Engineer: The nanobody covers a mostly helical surface, edged by loops, on the transcription regulator BetR N-terminal domain-containing protein from Roseburia porci.

Target sequence: MKGDEKSMPKLKIPEYEMQNRRTKAVIAEITELEAVDTKALAKILGLSASSVNRKKRHPEQFTLAEIRALVKRFKLTAEQQAKLIGVSEL

Starting nanobody: QVQLVESGGGLVQPGRSLRLSCAASGYSEGLYLMAWYRQAPGKQRELVASIDLSGLANYADSVKGRFTISRDNGKNTVYLQMNSLKPEDTAVYYCNVLGEDYWGQGTQVTVSS

How should I read the results?

Analyst: All structures and binding effects are computed, and none is measured. Numbering runs sequentially along each chain rather than following an antibody scheme. Every change is made in the binder, on top of the best design so far, the incumbent.

Engineer: What does p.Ser50Asn do? This CDR2 serine hydrogen-bonds to target Glu29 and rests against it.

Analyst: It is predicted to weaken binding sharply. No reliable bound arrangement emerges. Asparagine can also donate hydrogen bonds, but its longer side chain may not fit where serine does.

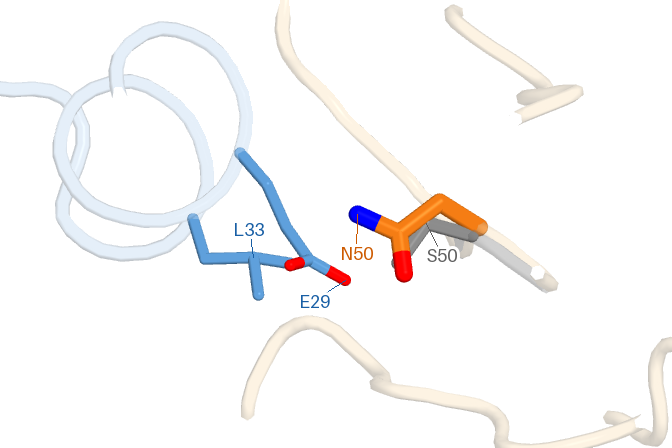
Binder p.Ser50Asn overlaid on the incumbent's pose near target Glu29 and Leu33, with the old side chain gray, the new one orange and target residues blue. Throughout, dashed lines are the polar contacts of just the one model drawn; the text goes by what most predictions agree on, which may be fewer bonds.

Engineer: And p.Asp52His, where the CDR2 aspartate forms a salt bridge with target Lys83?

Analyst: The calculation strongly disfavors it, and the binder's placement becomes uncertain. Histidine is bulkier and lacks the negative charge, so it probably forfeits that ion pair.

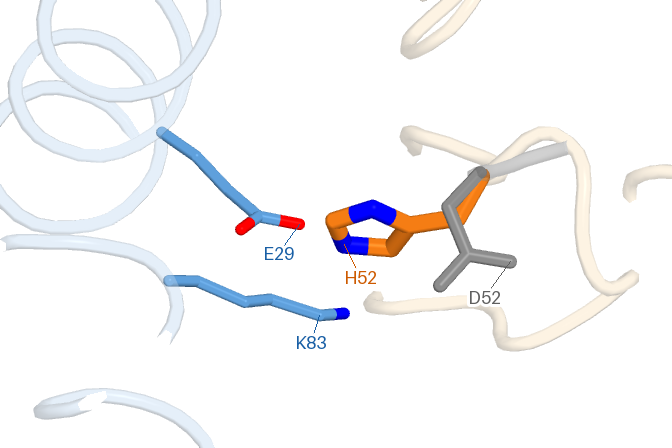
Binder p.Asp52His overlaid on the incumbent's pose near target Glu29 and Lys83.

Engineer: What about p.Ser28Tyr/p.Leu56Phe? Ser28 in CDR1 grazes target Lys10, and Leu56 in CDR2 brushes target Glu79 and Lys83.

Analyst: The pair ranks about level, so the starting design stays. Binder Tyr32 gains hydrogen bonds to the backbone of target Arg21 and Arg22, but neither new ring finds a lasting contact, which may explain the tie.

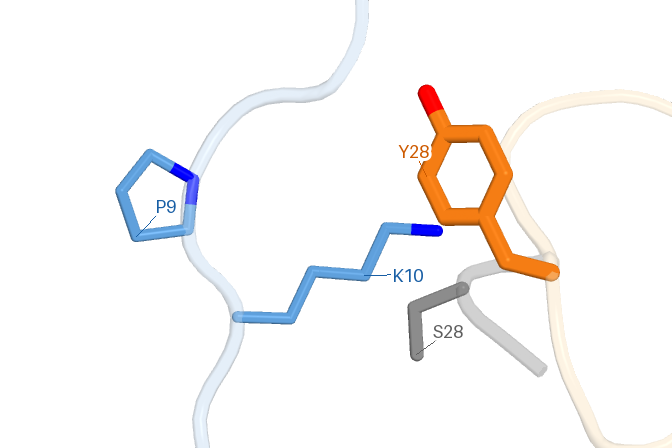
Binder p.Ser28Tyr near target Pro9 and Lys10.

Engineer: Take p.Asn58Arg. This CDR2 asparagine hydrogen-bonds to target Glu29 and lies against target Leu33.

Analyst: That is predicted to strengthen binding, and it becomes the incumbent. Arg58 drops the hydrogen bond but keeps target Leu33 and reaches target Gln80. Its length, and a positive charge near the glutamate, plausibly suit this spot.

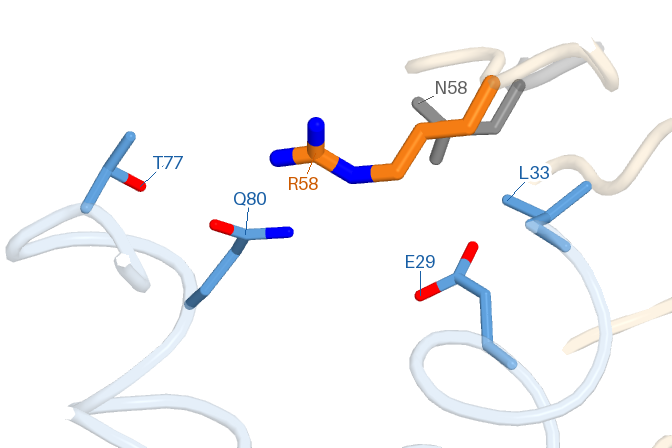
Binder p.Asn58Arg with target Glu29, Leu33, Thr77 and Gln80.

Engineer: How does p.Leu56Asp fare, replacing the leucine that skims target Glu79 and Lys83?

Analyst: It ranks higher and is carried forward. Binder Tyr32 gains a hydrogen bond to the backbone of target Leu90, while binder Arg58 leaves target Gln80. Asp56 itself sits near target Glu79, a like charge, so the contacts don't readily explain the gain. Attraction to nearby target Lys83 may compensate.

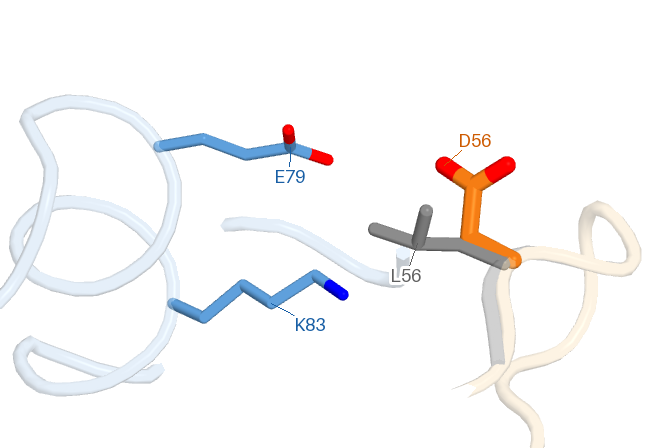
Binder p.Leu56Asp with target Glu79 and Lys83.

Engineer: What happens with p.Ser54Thr? This CDR2 serine sits against target Leu90.

Analyst: The predicted effect is strongly negative. Threonine adds only a methyl group, and the contacts offer no clear explanation. Branching next to the backbone might crowd the leucine or strain the loop.

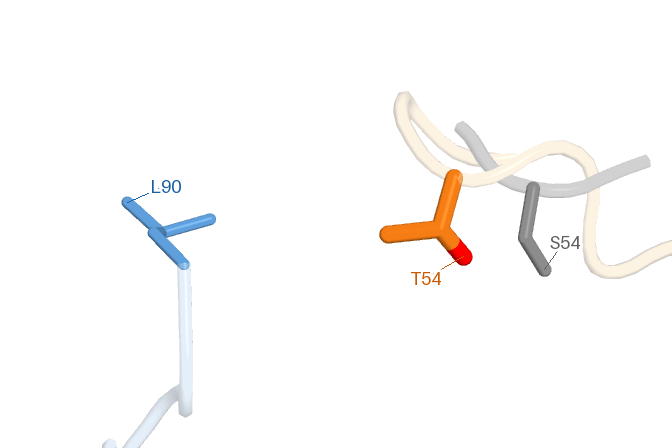
Binder p.Ser54Thr beside target Leu90.

Engineer: Consider p.Tyr59Val/p.Leu98Asn. Tyr59 in CDR2 just reaches target Leu33, and Leu98 in CDR3 covers target Ala25, Ala28 and Glu29.

Analyst: Together they rank far lower, with no dependable model of the complex. A polar amide would be a poor partner for two alanine methyl groups, but either change could be responsible.

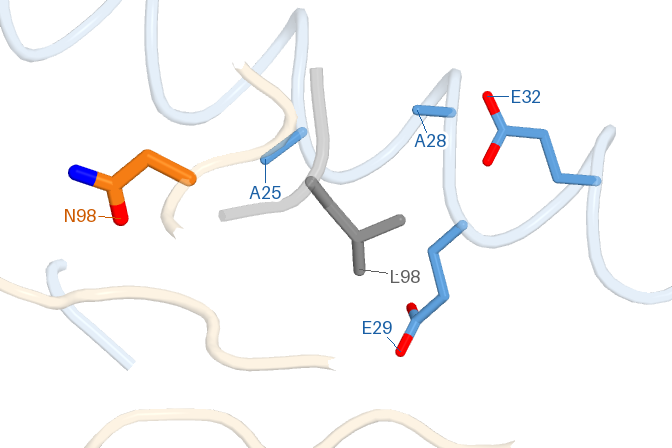
Binder p.Leu98Asn overlaid on the incumbent's pose near target Ala25, Ala28, Glu29 and Glu32.

Engineer: What of p.Glu29Trp, at the binder's own Glu29 in CDR1? It leans on target Ile13 and Met18.

Analyst: It is heavily disfavored by the calculation. Trp29 keeps only target Ile13. Binder Arg58 regains target Gln80, but binder Tyr32 loses both its contact with target Glu89 and its hydrogen bond to target Leu90. The large ring may displace the loop.

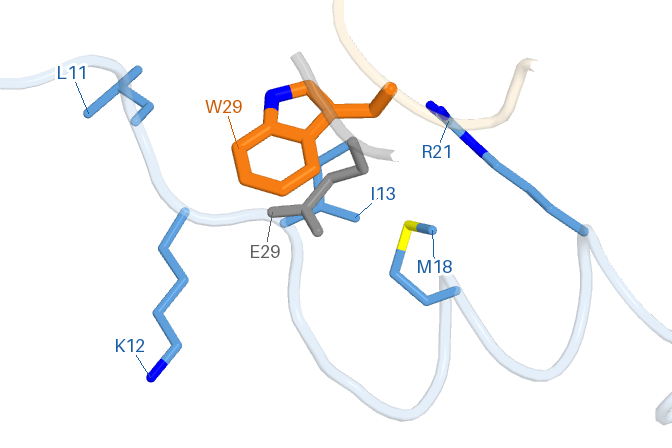
Binder p.Glu29Trp with target Leu11, Lys12, Ile13, Met18 and Arg21.

Engineer: And p.Arg58Lys/p.Gly99Leu? Arg58 now lies along target Glu29 and Leu33, while Gly99 in CDR3 lightly touches target Lys24 and Ala28.

Analyst: The combination is predicted to weaken binding greatly, and its docking is unresolved. Lysine preserves the charge, whereas leucine adds bulk and restricts a flexible backbone. That makes position 99 the likelier cause, though this round cannot separate them.

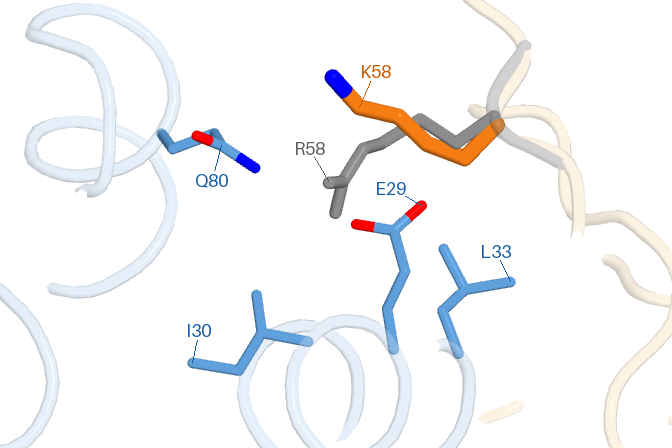
Binder p.Arg58Lys overlaid on the incumbent's pose near target Glu29, Ile30, Leu33 and Gln80.

Engineer: How about p.Arg58Gln/p.Tyr59Val? Both old residues meet target Leu33, the tyrosine only faintly, and the arginine also meets target Glu29.

Analyst: This ranks far below the incumbent, without a trustworthy placement. Glutamine removes a positive charge beside an acid, but the valine also appears in an earlier disfavored pair, so the cause stays open.

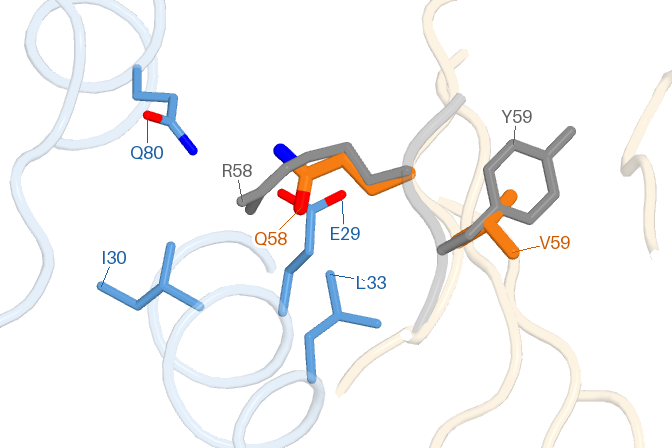
Binder p.Arg58Gln/p.Tyr59Val overlaid on the incumbent's pose near target Glu29, Ile30, Leu33 and Gln80.

Engineer: What does p.Leu98Ala do alone, at the leucine covering target Ala25, Ala28 and Glu29?

Analyst: Its predicted effect is severely negative, and no convincing complex forms in the model. The target's alanines are short, so the binder probably has to supply the nonpolar bulk that fills the space above them.

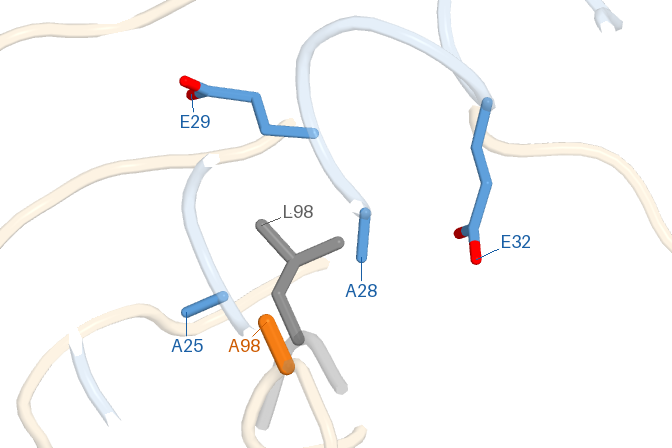
Binder p.Leu98Ala overlaid on the incumbent's pose near target Ala25, Ala28, Glu29 and Glu32.

Engineer: Then p.Tyr32Phe/p.Leu98Val? Leu98 covers that same patch. Tyr32 in CDR1 contacts target Arg22, Glu89 and Leu90, and hydrogen-bonds to the Leu90 backbone.

Analyst: The calculation disfavors the pair. Phe32 lies against target Arg21, Arg22 and Ala25, with no hydrogen bond. Val98 retains leucine's partners, but binder Leu33 loses target Val26. Either the missing hydroxyl or valine's shorter reach could account for the decline.

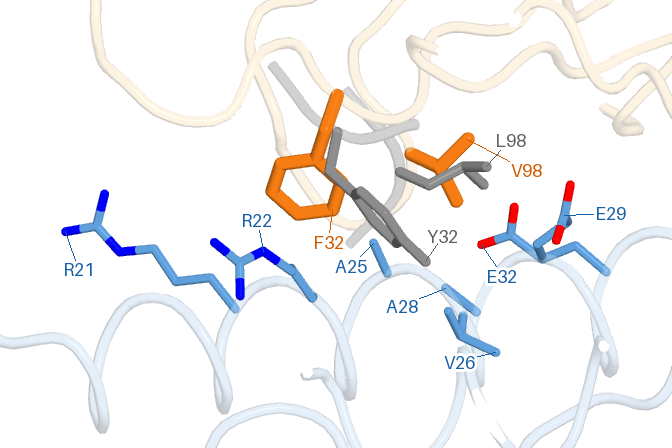
Binder p.Tyr32Phe/p.Leu98Val with target Arg21, Arg22, Ala25, Val26, Ala28, Glu29 and Glu32.

Engineer: What about p.Arg58Lys by itself, at the arginine beside target Glu29 and Leu33?

Analyst: Predicted binding is essentially unchanged, and arginine stays. Lys58 keeps both partners and adds target Gln80, so either long, positive side chain seems to serve. That points to p.Gly99Leu as the trouble in the earlier pairing.

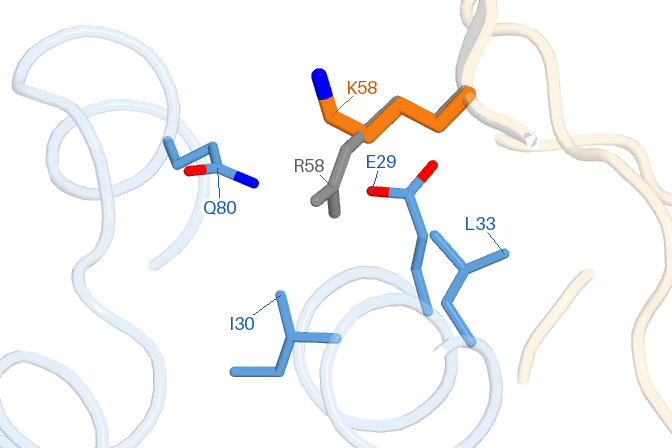
Binder p.Arg58Lys with target Glu29, Ile30, Leu33 and Gln80.

Engineer: And p.Gly30Leu/p.Tyr32Phe? Gly30 in CDR1 has no stable contact, while Tyr32 touches target Arg22, Glu89 and Leu90, with its hydrogen bond to the last.

Analyst: The predicted effect is positive, and both changes enter the incumbent. Leu30 settles against target Ile13, Met18 and Arg21, as binder Glu29 gives up the first two. Phe32 spans target Met18, Arg21, Arg22, Ala25 and Leu90. Broader nonpolar coverage probably outweighs the lost hydrogen bond, but neither change appears alone, so the credit belongs to the pair.

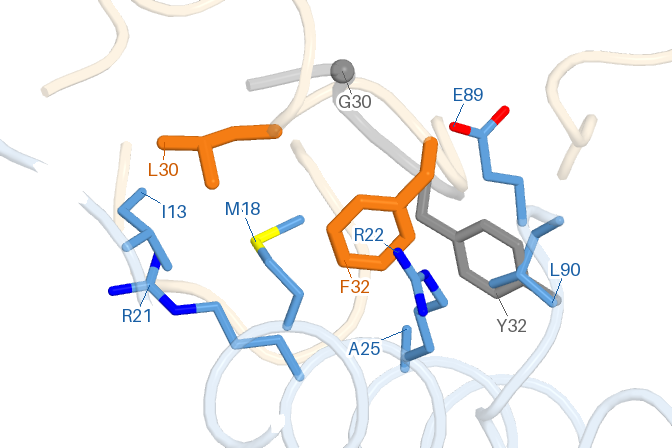
Binder p.Gly30Leu/p.Tyr32Phe with target Ile13, Met18, Arg21, Arg22, Ala25, Glu89 and Leu90.

Engineer: What comes of p.Leu30Asp/p.Arg58Leu? Leu30 rests on target Ile13, Met18 and Arg21. Arg58 touches target Leu33 and now forms a salt bridge with target Glu29.

Analyst: They are predicted to weaken binding drastically, leaving no well-defined binding mode. Aspartate brings charge to a largely nonpolar patch, and leucine cannot make the salt bridge. Both may contribute.

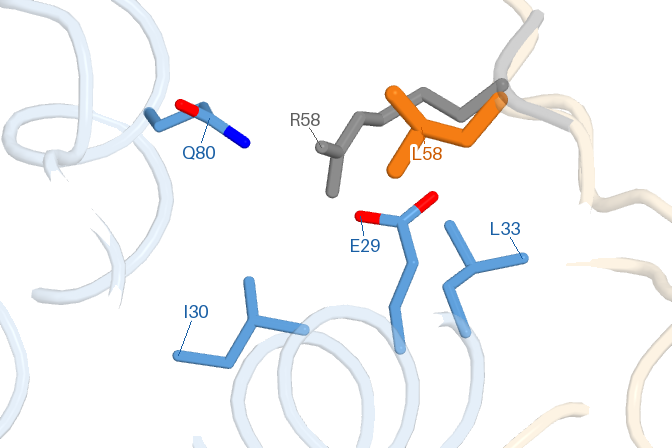
Binder p.Arg58Leu overlaid on the incumbent's pose near target Glu29, Ile30, Leu33 and Gln80.

Engineer: And p.Ser50Arg, at the serine that hydrogen-bonds to target Glu29?

Analyst: It ranks much lower. Arg50 does form a salt bridge with that glutamate, while binder Tyr27 gains target Ile13 and binder Glu100 pairs with target Arg21. However, binder Leu33 loses target Val26 and Glu29, and binder Phe32 loses target Leu90. As with asparagine, the side chain seems too large, and the new ion pairs apparently cannot repay the disturbed packing.

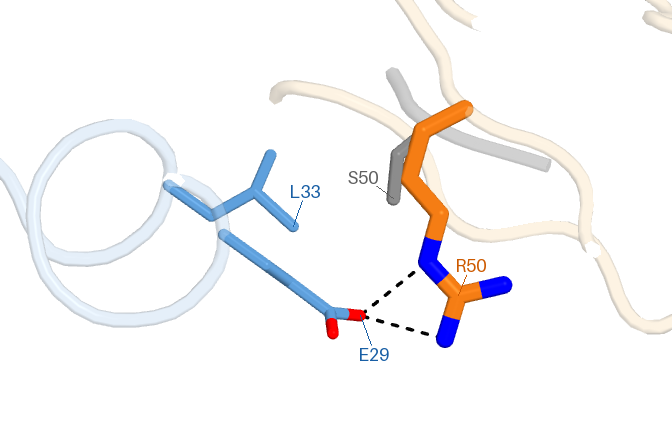
Binder p.Ser50Arg with target Glu29 and Leu33.

Engineer: Which design is best overall?

Analyst: The one carrying p.Gly30Leu/p.Tyr32Phe/p.Leu56Asp/p.Asn58Arg. It ranks far higher than the start, and its interface is predicted with confidence. In that model binder Asp56, though still near target Glu79, joins binder Asp52 in pairing with target Lys83.

Final sequence: QVQLVESGGGLVQPGRSLRLSCAASGYSELLFLMAWYRQAPGKQRELVASIDLSGDARYADSVKGRFTISRDNGKNTVYLQMNSLKPEDTAVYYCNVLGEDYWGQGTQVTVSS

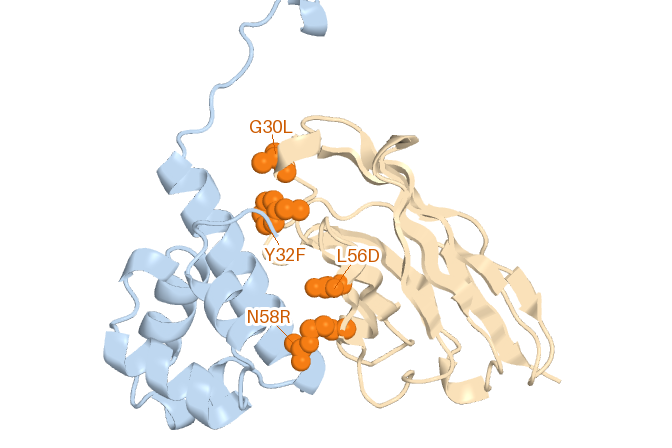
The whole final complex, with the target pale blue, the binder pale orange and side chains that differ from the start as orange spheres.

Engineer: So what does this target want from a binder?

Analyst: The predictions favor nonpolar coverage bordered by matched charges. Binder Leu30 and Phe32 together cover the stretch from target Ile13 and Met18 to Ala25 and Leu90, with binder Leu33 alongside on target Val26. Binder position 98 does best with leucine over the target's two alanines.

Around target Glu29, they favor a small serine at binder position 50 and a long, positive arginine or lysine at 58. Target Lys83 suits aspartates at binder positions 52 and 56. Binder Tyr37 hydrogen-bonds to target Glu32 and binder Glu100 pairs with target Lys24, though neither is varied here.

The calculations argue against enlarging binder Ser50, Ser54 or probably Gly99, replacing binder Asp52 with histidine, trimming binder Leu98 to alanine, or putting tryptophan at binder position 29. They also suggest that an added salt bridge is a poor trade when it disrupts the packing around it.